# Nanobody design against a Bdellovibrionales RNA polymerase sigma factor

The target is an RNA polymerase sigma factor from Bdellovibrionales, or possibly one domain of it.

Target sequence: MNDLSDEDLLIKLSEGERKALDILYLRHSGRVLSYALKRRLSQERAEDLLQIVFLQIYRKKHLYDPKHSALAWIYVITRSELKDYRNREIKDFLEWDDSLSQTDESAPIIEEKDEADALLKDLKPREQEVLRLRYLDEMEYNEIAALLQESESNIRQIVSRSLKFLRGQKPKGASK

Starting nanobody, numbered sequentially along the chain: EVQLVESGGGLVQAGGSLRLSCVASGIIIGDRIMAWYRQPPGNERDWVATIFFSATDYADSVKGRFTVSRDNAKNTLYLQMNSLEPEDTATYYCWDDDTKIWGQGTLVTVSS

Computed backbone of the complex, before any changes:
Amino acid sequence: MNDLSDEDLLIKLSEGERKALDILYLRHSGRVLSYALKRRLSQERAEDLLQIVFLQIYRKKHLYDPKHSALAWIYVITRSELKDYRNREIKDFLEWDDSLSQTDESAPIIEEKDEADALLKDLKPREQEVLRLRYLDEMEYNEIAALLQESESNIRQIVSRSLKFLRGQKPKGASK
Amino acid sequence: EVQLVESGGGLVQAGGSLRLSCVASGIIIGDRIMAWYRQPPGNERDWVATIFFSATDYADSVKGRFTVSRDNAKNTLYLQMNSLEPEDTATYYCWDDDTKIWGQGTLVTVSS
């Protein structure tokens, strides 16, 4: 079982082979933990998130589509769970400061997706998707290639051309 | 021999609380995926809660009222049930994912 691909391990997990989850955990816990820490979770919260992510993989194992990259699917779950963490933290902070806030219905929710949407709006949808996977989800080029059914070389070219396009659209003296 | 033995069920008034226990023997429950299920009278077995390490997930019908936990020193899985409703009436089962073993169940009856 340790020689199986991540995709085959998710298939085995969906068939009831619990040990497949252990192997996926050993392979990818470091990536999930690193992703959380880079987004400023404490060590303890990042470990909690890691456990939640793998519980959700177990719970949702029948929803995995084997035509797509397992690691990309793991990152989708990781991103979703991190978003929930951030939304709860922002809400708790605003509720803590009751005496100063009267914007319960319009309280701001800061989402990294909205900031990325604004930055990438002038790119074609495919180019936006590749840049999000590369820079927001911190995926490796070969993993993006597998997810999108492209060559790794083509993914690298998309990133390079998209970054050139964005730099060419900015006024001189503006920074990214 | 691997065994899971549930206890703590009984008759309780609506709004009350119960704590179910599932004592494991023949395995160490550790960080395993374990779950609680329930079977209401005349119905199929429904998922209630799952635990993996300290991470938990719950059916929508019990979120905020039920808490799954475990005590590795006692090799025991718990289900704390608060704000019980008549629809919580069921036989409750402990389940271990690694062995696919069910406990024998403990009956919970919630009267209005």
């Amino acid at each position: 079982m340790n020689d199986l691909s991540d995709e085959d391990l998710l298939i085995k997990l969906s068939e009831g082979e619990r040990k497949a989850l252990d192997i996926l955990y050993l392979r990818h816990s470091g990536r999930v933990l690193s992703y959380a820490l880079k987004r400023r979770l404490s060590q303890e919260r990042a470990e909690d998130l890691l456990q939640i992510v793998f519980l959700q993989i177990y719970r949702k194992k029948h929803l995995y589509d084997p035509k797509h990259s397992a690691l990309a699917w793991i990152y989708v779950i990781t991103r979703s769970e991190l978003k929930d963490y951030r939304n709860r933290e922002i809400k708790d902070f605003l509720e803590w400061d009751d005496s100063l806030s009267q914007t319960d219905e319009s309280a701001p929710i800061i989402e990294e997706k909205d900031e990325a949407d604004a930055l990438l709006k002038d790119l074609k949808p495919r180019e936006q998707e590749v840049l999000r996977l590369r820079y927001l989800d911190e995926m490796e080029y070969n993993e993006i290639a597998a997810l999108l059914q492209e060559s790794e070389s083509n993914i690298r070219q998309i990133v390079s051309r998209s970054l050139k396009f964005l730099r060419g659209q900015k006024p001189k003296g503006a920074s990214k | 021999e691997v065994q899971l033995v549930e206890s703590g069920g009984g008759l309780v008034q609506a709004g009350g609380s119960l704590r179910l226990s599932c004592v494991a023997s023949g395995i160490i429950i550790g960080d395993r995926i374990m779950a609680w299920y329930r079977q209401p009278p005349g119905n199929e077995r429904d998922w209630v809660a799952t635990i993996f390490f300290s991470a938990t997930d719950y059916a929508d019908s019990v979120k905020g009222r039920f808490t799954v936990s475990r005590d590795n020193a006692k090799n025991t899985l718990y289900l704390q049930m608060n704000s019980l409703e008549p629809e919580d009436t069921a036989t409750y089962y402990c389940w271990d994912d690694d062995t696919k073993i069910w406990g024998q169940g403990t009956l919970v009856t919630v009267s209005s």

All structures and binding effects here are computed predictions, and experiments could show otherwise.

1. For the Ile33 to Gly variant, predicted binding strength shrinks sharply. In the starting binder, Ile33 of CDR1 rests against target Arg18 and Tyr58, whereas the variant has no reliable placement on the target. Glycine removes that nonpolar surface and loosens the backbone, and either could explain the loss. The starting design remains the incumbent.

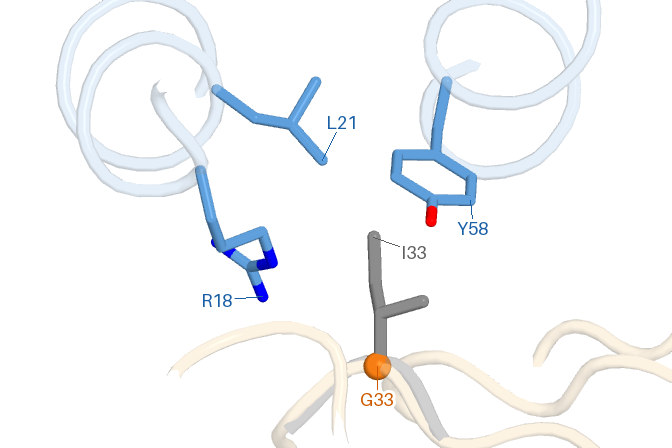
Ile33 to Gly, laid onto the earlier pose near target Arg18, Leu21 and Tyr58, with the old side chain gray, the new one orange and target residues blue. The close-ups each come from a single predicted structure, whose polar contacts are dashed; the text counts only contacts that most of the models share.

2. Following Ser54 to Lys, the binder is predicted to bind more tightly and becomes the incumbent. This CDR2 position keeps its backbone hydrogen bond to target Gln51 but gives up the one from the serine side chain. The contacts do not explain the gain, though a positive charge may suit the nearby target Asp48.

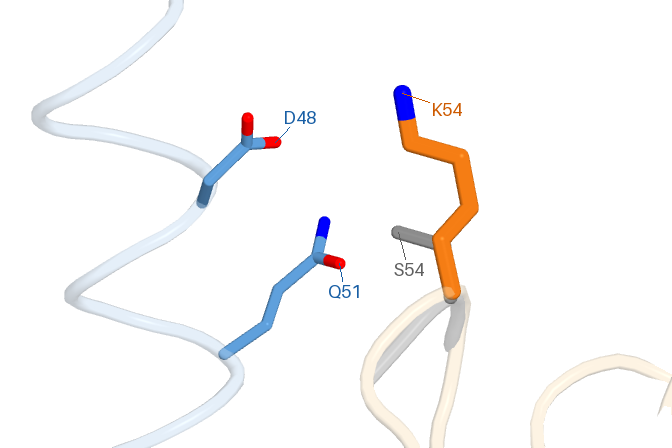
Ser54 to Lys, with target Asp48 and Gln51.

3. With Phe52 to Trp, the modelled binder appears to bind less tightly, so Phe52 stays. The CDR2 phenylalanine lies against target Phe54 and Leu55, and tryptophan touches both while also reaching Tyr25. The added contact brings no benefit, perhaps because the larger ring fits awkwardly in these surroundings.

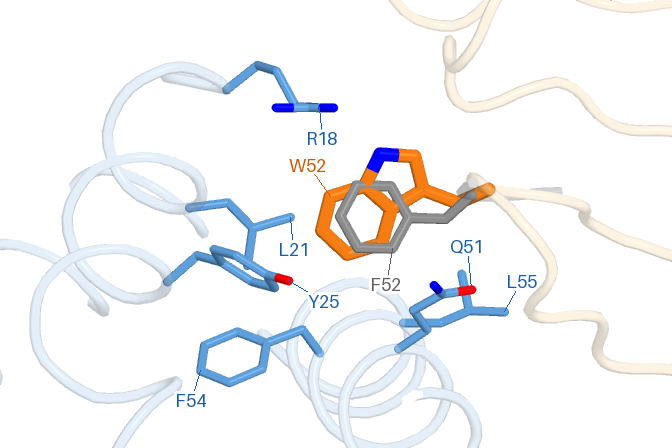
Phe52 to Trp, with target residues including Tyr25, Phe54 and Leu55.

4. If the binder undergoes Thr50 to Asp, its complex is expected to form far less readily. Thr50 in CDR2 sits against target Leu55, and with aspartate the model finds no convincing pose. Burying a charge beside a leucine is a plausible cause. The incumbent stands.

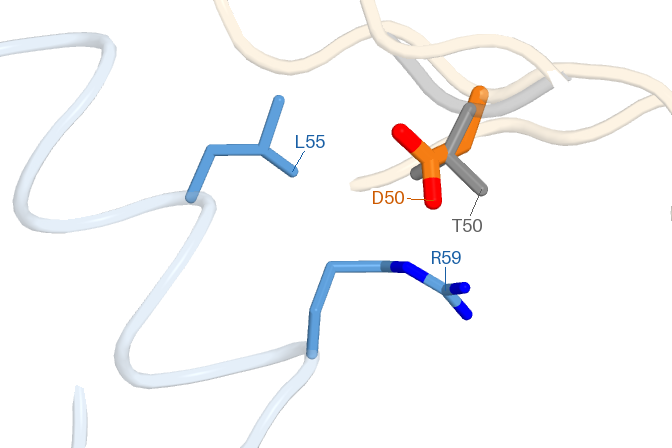
Thr50 to Asp, laid onto the earlier pose near target Leu55 and Arg59.

5. The predicted effect of Phe53 to Leu is that binding gets weaker, and the replacement is dropped. Both side chains lean on target Gln51 from CDR2, so the contact partner is unchanged. Leucine may offer less useful surface than the longer, flat phenylalanine.

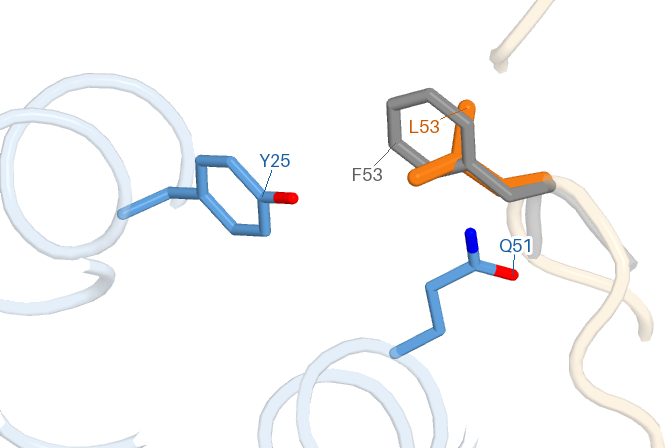
Phe53 to Leu, with target Tyr25 and Gln51.

6. The binder with Thr50 to Pro and Lys54 to Arg is a far weaker predicted hit than the incumbent. No dependable pose shows whether position 50 still meets target Leu55 or position 54 still bonds to Gln51. Proline could distort the backbone, while arginine keeps the charge, but the round cannot separate their effects. Neither is kept.

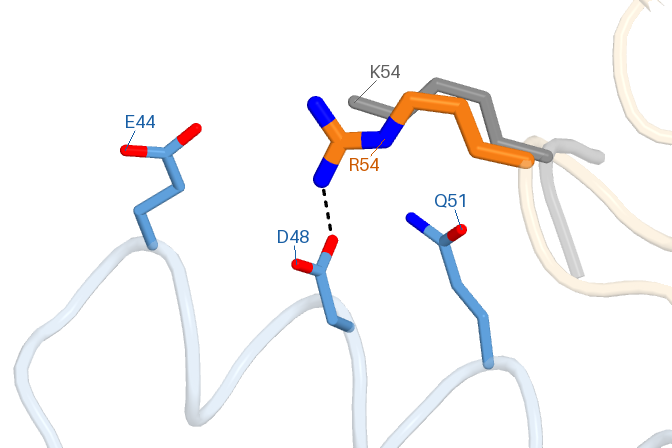
Lys54 to Arg, with target Glu44, Asp48 and Gln51.

7. For the variant with Arg32 to Ile and Lys54 to Glu, computed binding strength falls steeply, and both are discarded. In the incumbent, Arg32 of CDR1 only grazes target Arg18, and the Lys54 backbone bonds to Gln51. The variant cannot be placed with confidence. Glutamate might be repelled by target Glu47 and Asp48, although the isoleucine could also be responsible.

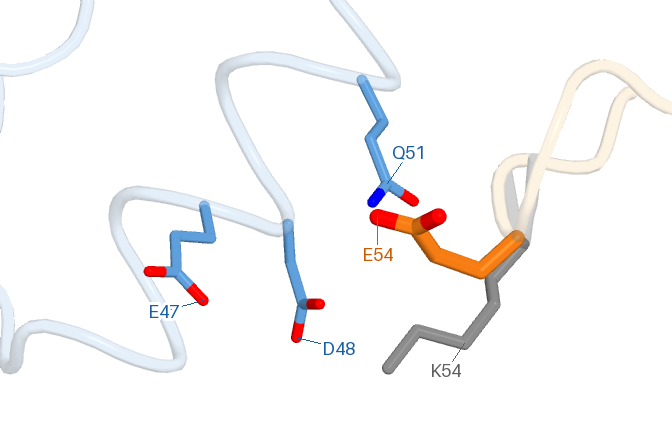
Lys54 to Glu, laid onto the earlier pose near target Glu47, Asp48 and Gln51.

8. Following Arg32 to His and Phe53 to Arg, the binder is predicted to bind much more tightly, and both enter the incumbent. Position 32 goes from brushing target Arg18 to having no consistent contact. Arg53 keeps the packing on target Gln51 and also lies against Tyr25, to which it hydrogen bonds. Arginine's long chain and polar tip suit this combination, while histidine may ease repulsion from Arg18. Neither replacement is tested alone, so the credit belongs to the pair.

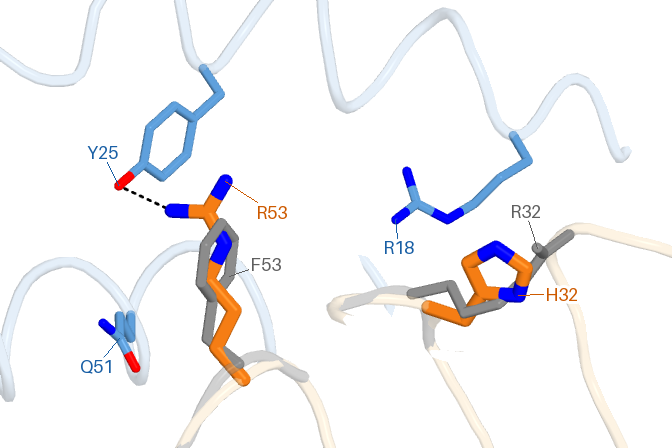
Phe53 to Arg and Arg32 to His, with target Arg18, Tyr25 and Gln51.

9. With Ile33 to Val and Asp98 to Asn, the modelled binder appears to bind far less tightly, and neither carries forward. The incumbent meets target Arg18 with both residues, through nonpolar contact from Ile33 and a salt bridge from Asp98 in CDR3. The variant has no trustworthy pose. Shortening one side chain and neutralizing the other may together undermine the hold on Arg18.

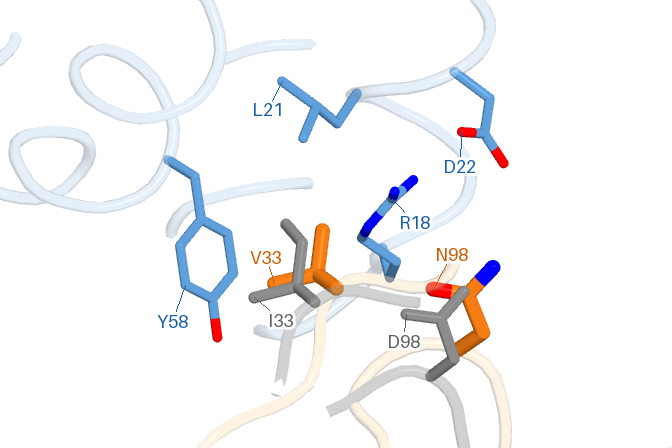
Ile33 to Val and Asp98 to Asn, with target Arg18, Leu21, Asp22 and Tyr58.

10. If the binder undergoes Ile33 to Tyr and Asp97 to Tyr, its complex is expected to form much less readily. Both original residues touch target Tyr58, and Asp97 in CDR3 also hydrogen bonds to it. The model no longer settles on a pose, possibly because the bulky rings crowd this patch. Blame cannot be assigned to either alone, and the incumbent holds.

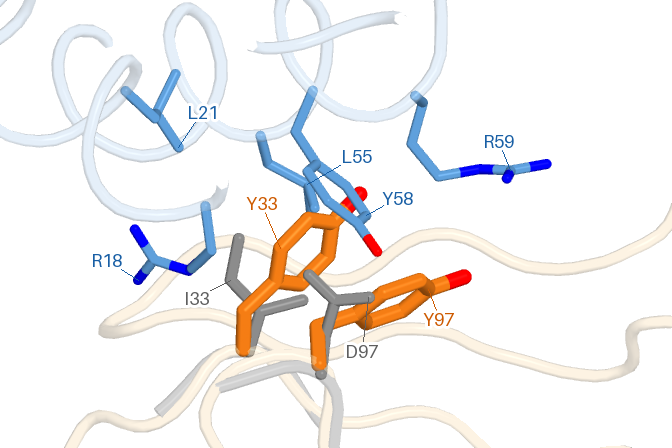
Ile33 to Tyr and Asp97 to Tyr, laid onto the earlier pose near target residues including Arg18, Leu55 and Tyr58.

11. The predicted effect of Asp97 to Thr is that binding gets much weaker, so Asp97 stays. Threonine still touches target Tyr58 but loses the hydrogen bond, and the bond from binder Lys100 to the backbone of target Gly16 also disappears. The carboxylate probably both engages the tyrosine and helps position CDR3.

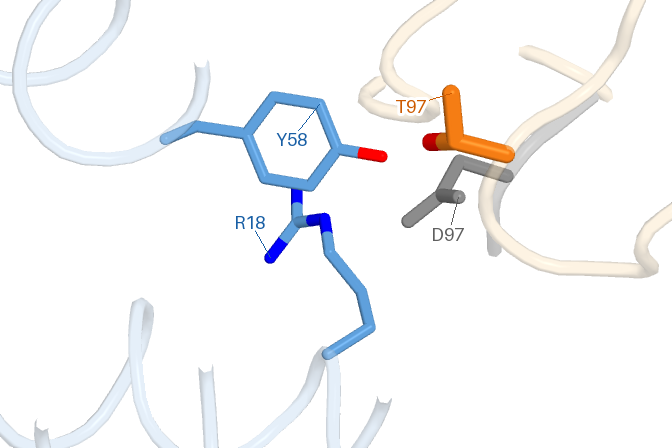
Asp97 to Thr, with target Arg18 and Tyr58.

12. The binder with Lys100 to Leu is a far weaker predicted hit and is set aside. Lys100 in CDR3 hydrogen bonds to the backbone of Gly16, in a target loop. A leucine side chain cannot donate such a bond, which may be why the variant's placement becomes uncertain.

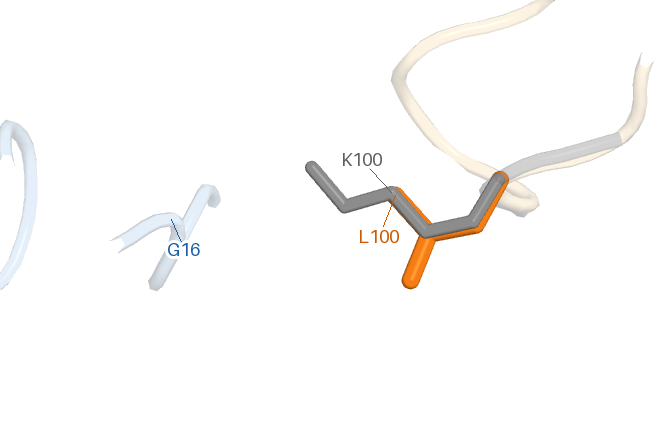
Lys100 to Leu, with target Gly16.

13. For the Thr56 to His variant, predicted binding strength drops, and Thr56 is retained. Either residue at this CDR2 position makes only glancing contact with target Leu55, so the contacts leave the decline unexplained.

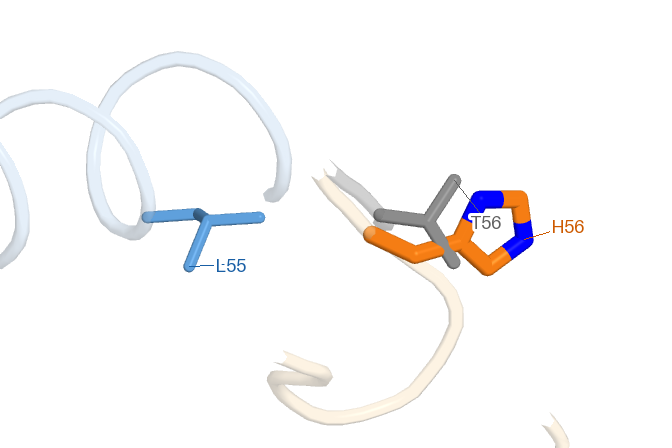
Thr56 to His, with target Leu55.

14. Following Asp57 to Gly, the binder is predicted to bind far less tightly. Asp57 in CDR2 rests on target Leu55, hydrogen bonds to Gln56 and forms a salt bridge with Arg59. Glycine keeps only a faint touch on Leu55. Losing the carboxylate's polar contacts is the likely cost, and Asp57 stays.

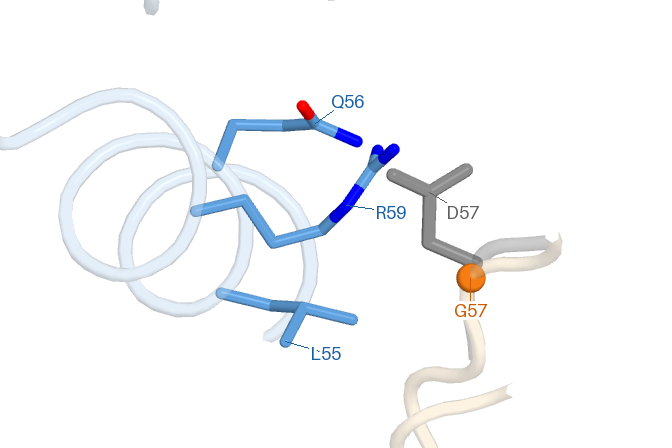
Asp57 to Gly, with target Leu55, Gln56 and Arg59.

15. With Asp57 to Pro, the modelled binder appears to bind much less tightly, leaving the incumbent unchanged. No credible pose emerges. Like glycine, proline offers nothing to pair with target Gln56 or Arg59, and its ring may also strain the backbone.

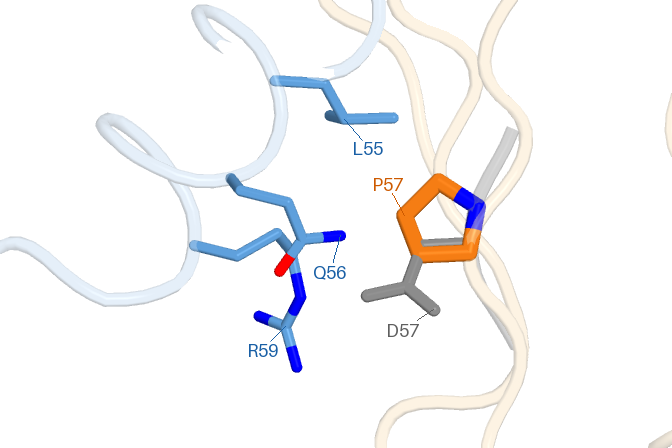
Asp57 to Pro, laid onto the earlier pose near target Leu55, Gln56 and Arg59.

16. If the binder undergoes Asp98 to Asn alone, its complex is expected to form far less readily. Asparagine stays against target Arg18, but a hydrogen bond replaces the salt bridge, and binder Arg53 loses its bond to target Tyr25. Because the two side chains are so similar in shape, the charge seems to be what matters. This replacement could account for the loss in round 9, leaving the effect of Val33 unknown. Asp98 stays.

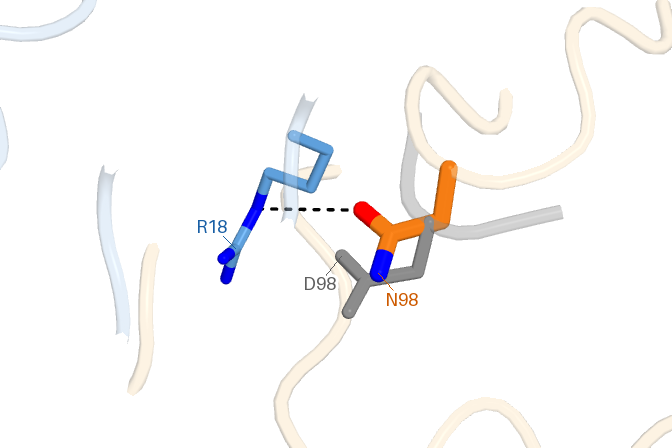
Asp98 to Asn, with target Arg18.

17. The predicted effect of Phe52 to Trp on the current incumbent is that binding gets stronger, and the replacement is kept. Phenylalanine here touches target Tyr25, Phe54 and Leu55, while tryptophan keeps Tyr25 and Phe54 and trades Leu55 for Gln51. The same replacement lost in round 3, before His32 and Arg53 were present. Since Arg53 also meets Tyr25 and Gln51, it may help the larger ring sit differently.

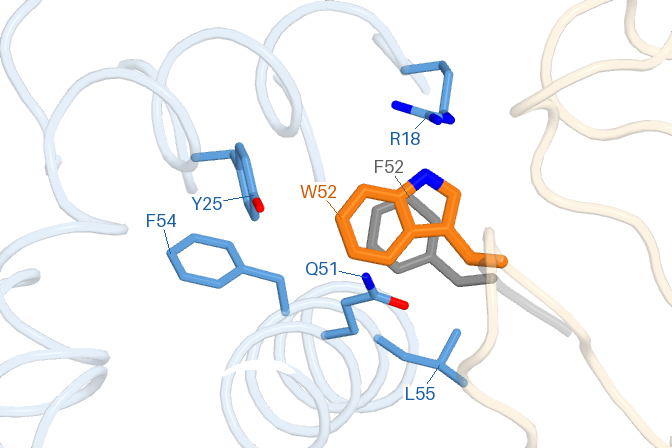
Phe52 to Trp, with target residues including Tyr25, Gln51, Phe54 and Leu55.

The best design overall carries Arg32 to His, Phe52 to Trp, Phe53 to Arg and Ser54 to Lys. It has a confidently modelled interface and is predicted to bind far better than the starting nanobody.

Final sequence: EVQLVESGGGLVQAGGSLRLSCVASGIIIGDHIMAWYRQPPGNERDWVATIWRKATDYADSVKGRFTVSRDNAKNTLYLQMNSLEPEDTATYYCWDDDTKIWGQGTLVTVSS

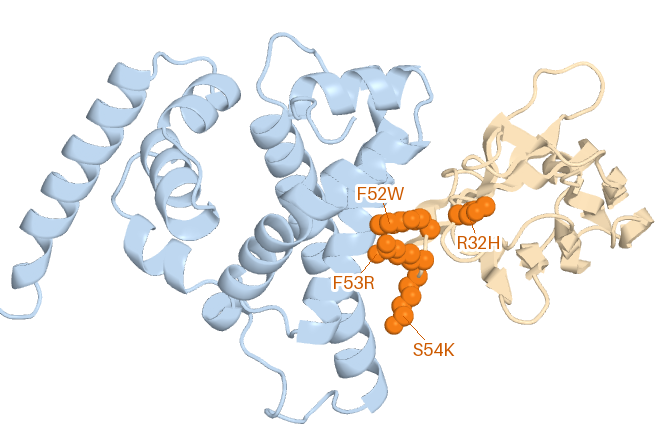
The final complex, with the target pale blue, the binder pale orange and side chains that differ from the start as orange spheres.

The predictions favor a binder that covers the target's helical surface around Tyr25, Gln51, Phe54 and Leu55 with CDR2. Position 52 suits an aromatic ring, with tryptophan preferred only once His32 and Arg53 are present. Arg53 supplies both packing and a hydrogen bond, and Lys54 improves on serine while keeping the backbone bond to target Gln51. Binder Ala55 lies against target Gln51, Ile52 and Leu55, and framework Trp47 against Arg59, but neither is varied.

Around this patch, the models favor carboxylates at binder position 57 for target Gln56 and Arg59, at 97 for Tyr58 and at 98 for Arg18. They also favor Ile33 against target Arg18 and Tyr58, and a hydrogen bond donor, Lys100, toward Gly16. They argue against neutralizing those aspartates, stripping the side chain from position 33, putting aspartate at 50, leucine at 53 or 100, or histidine at 56.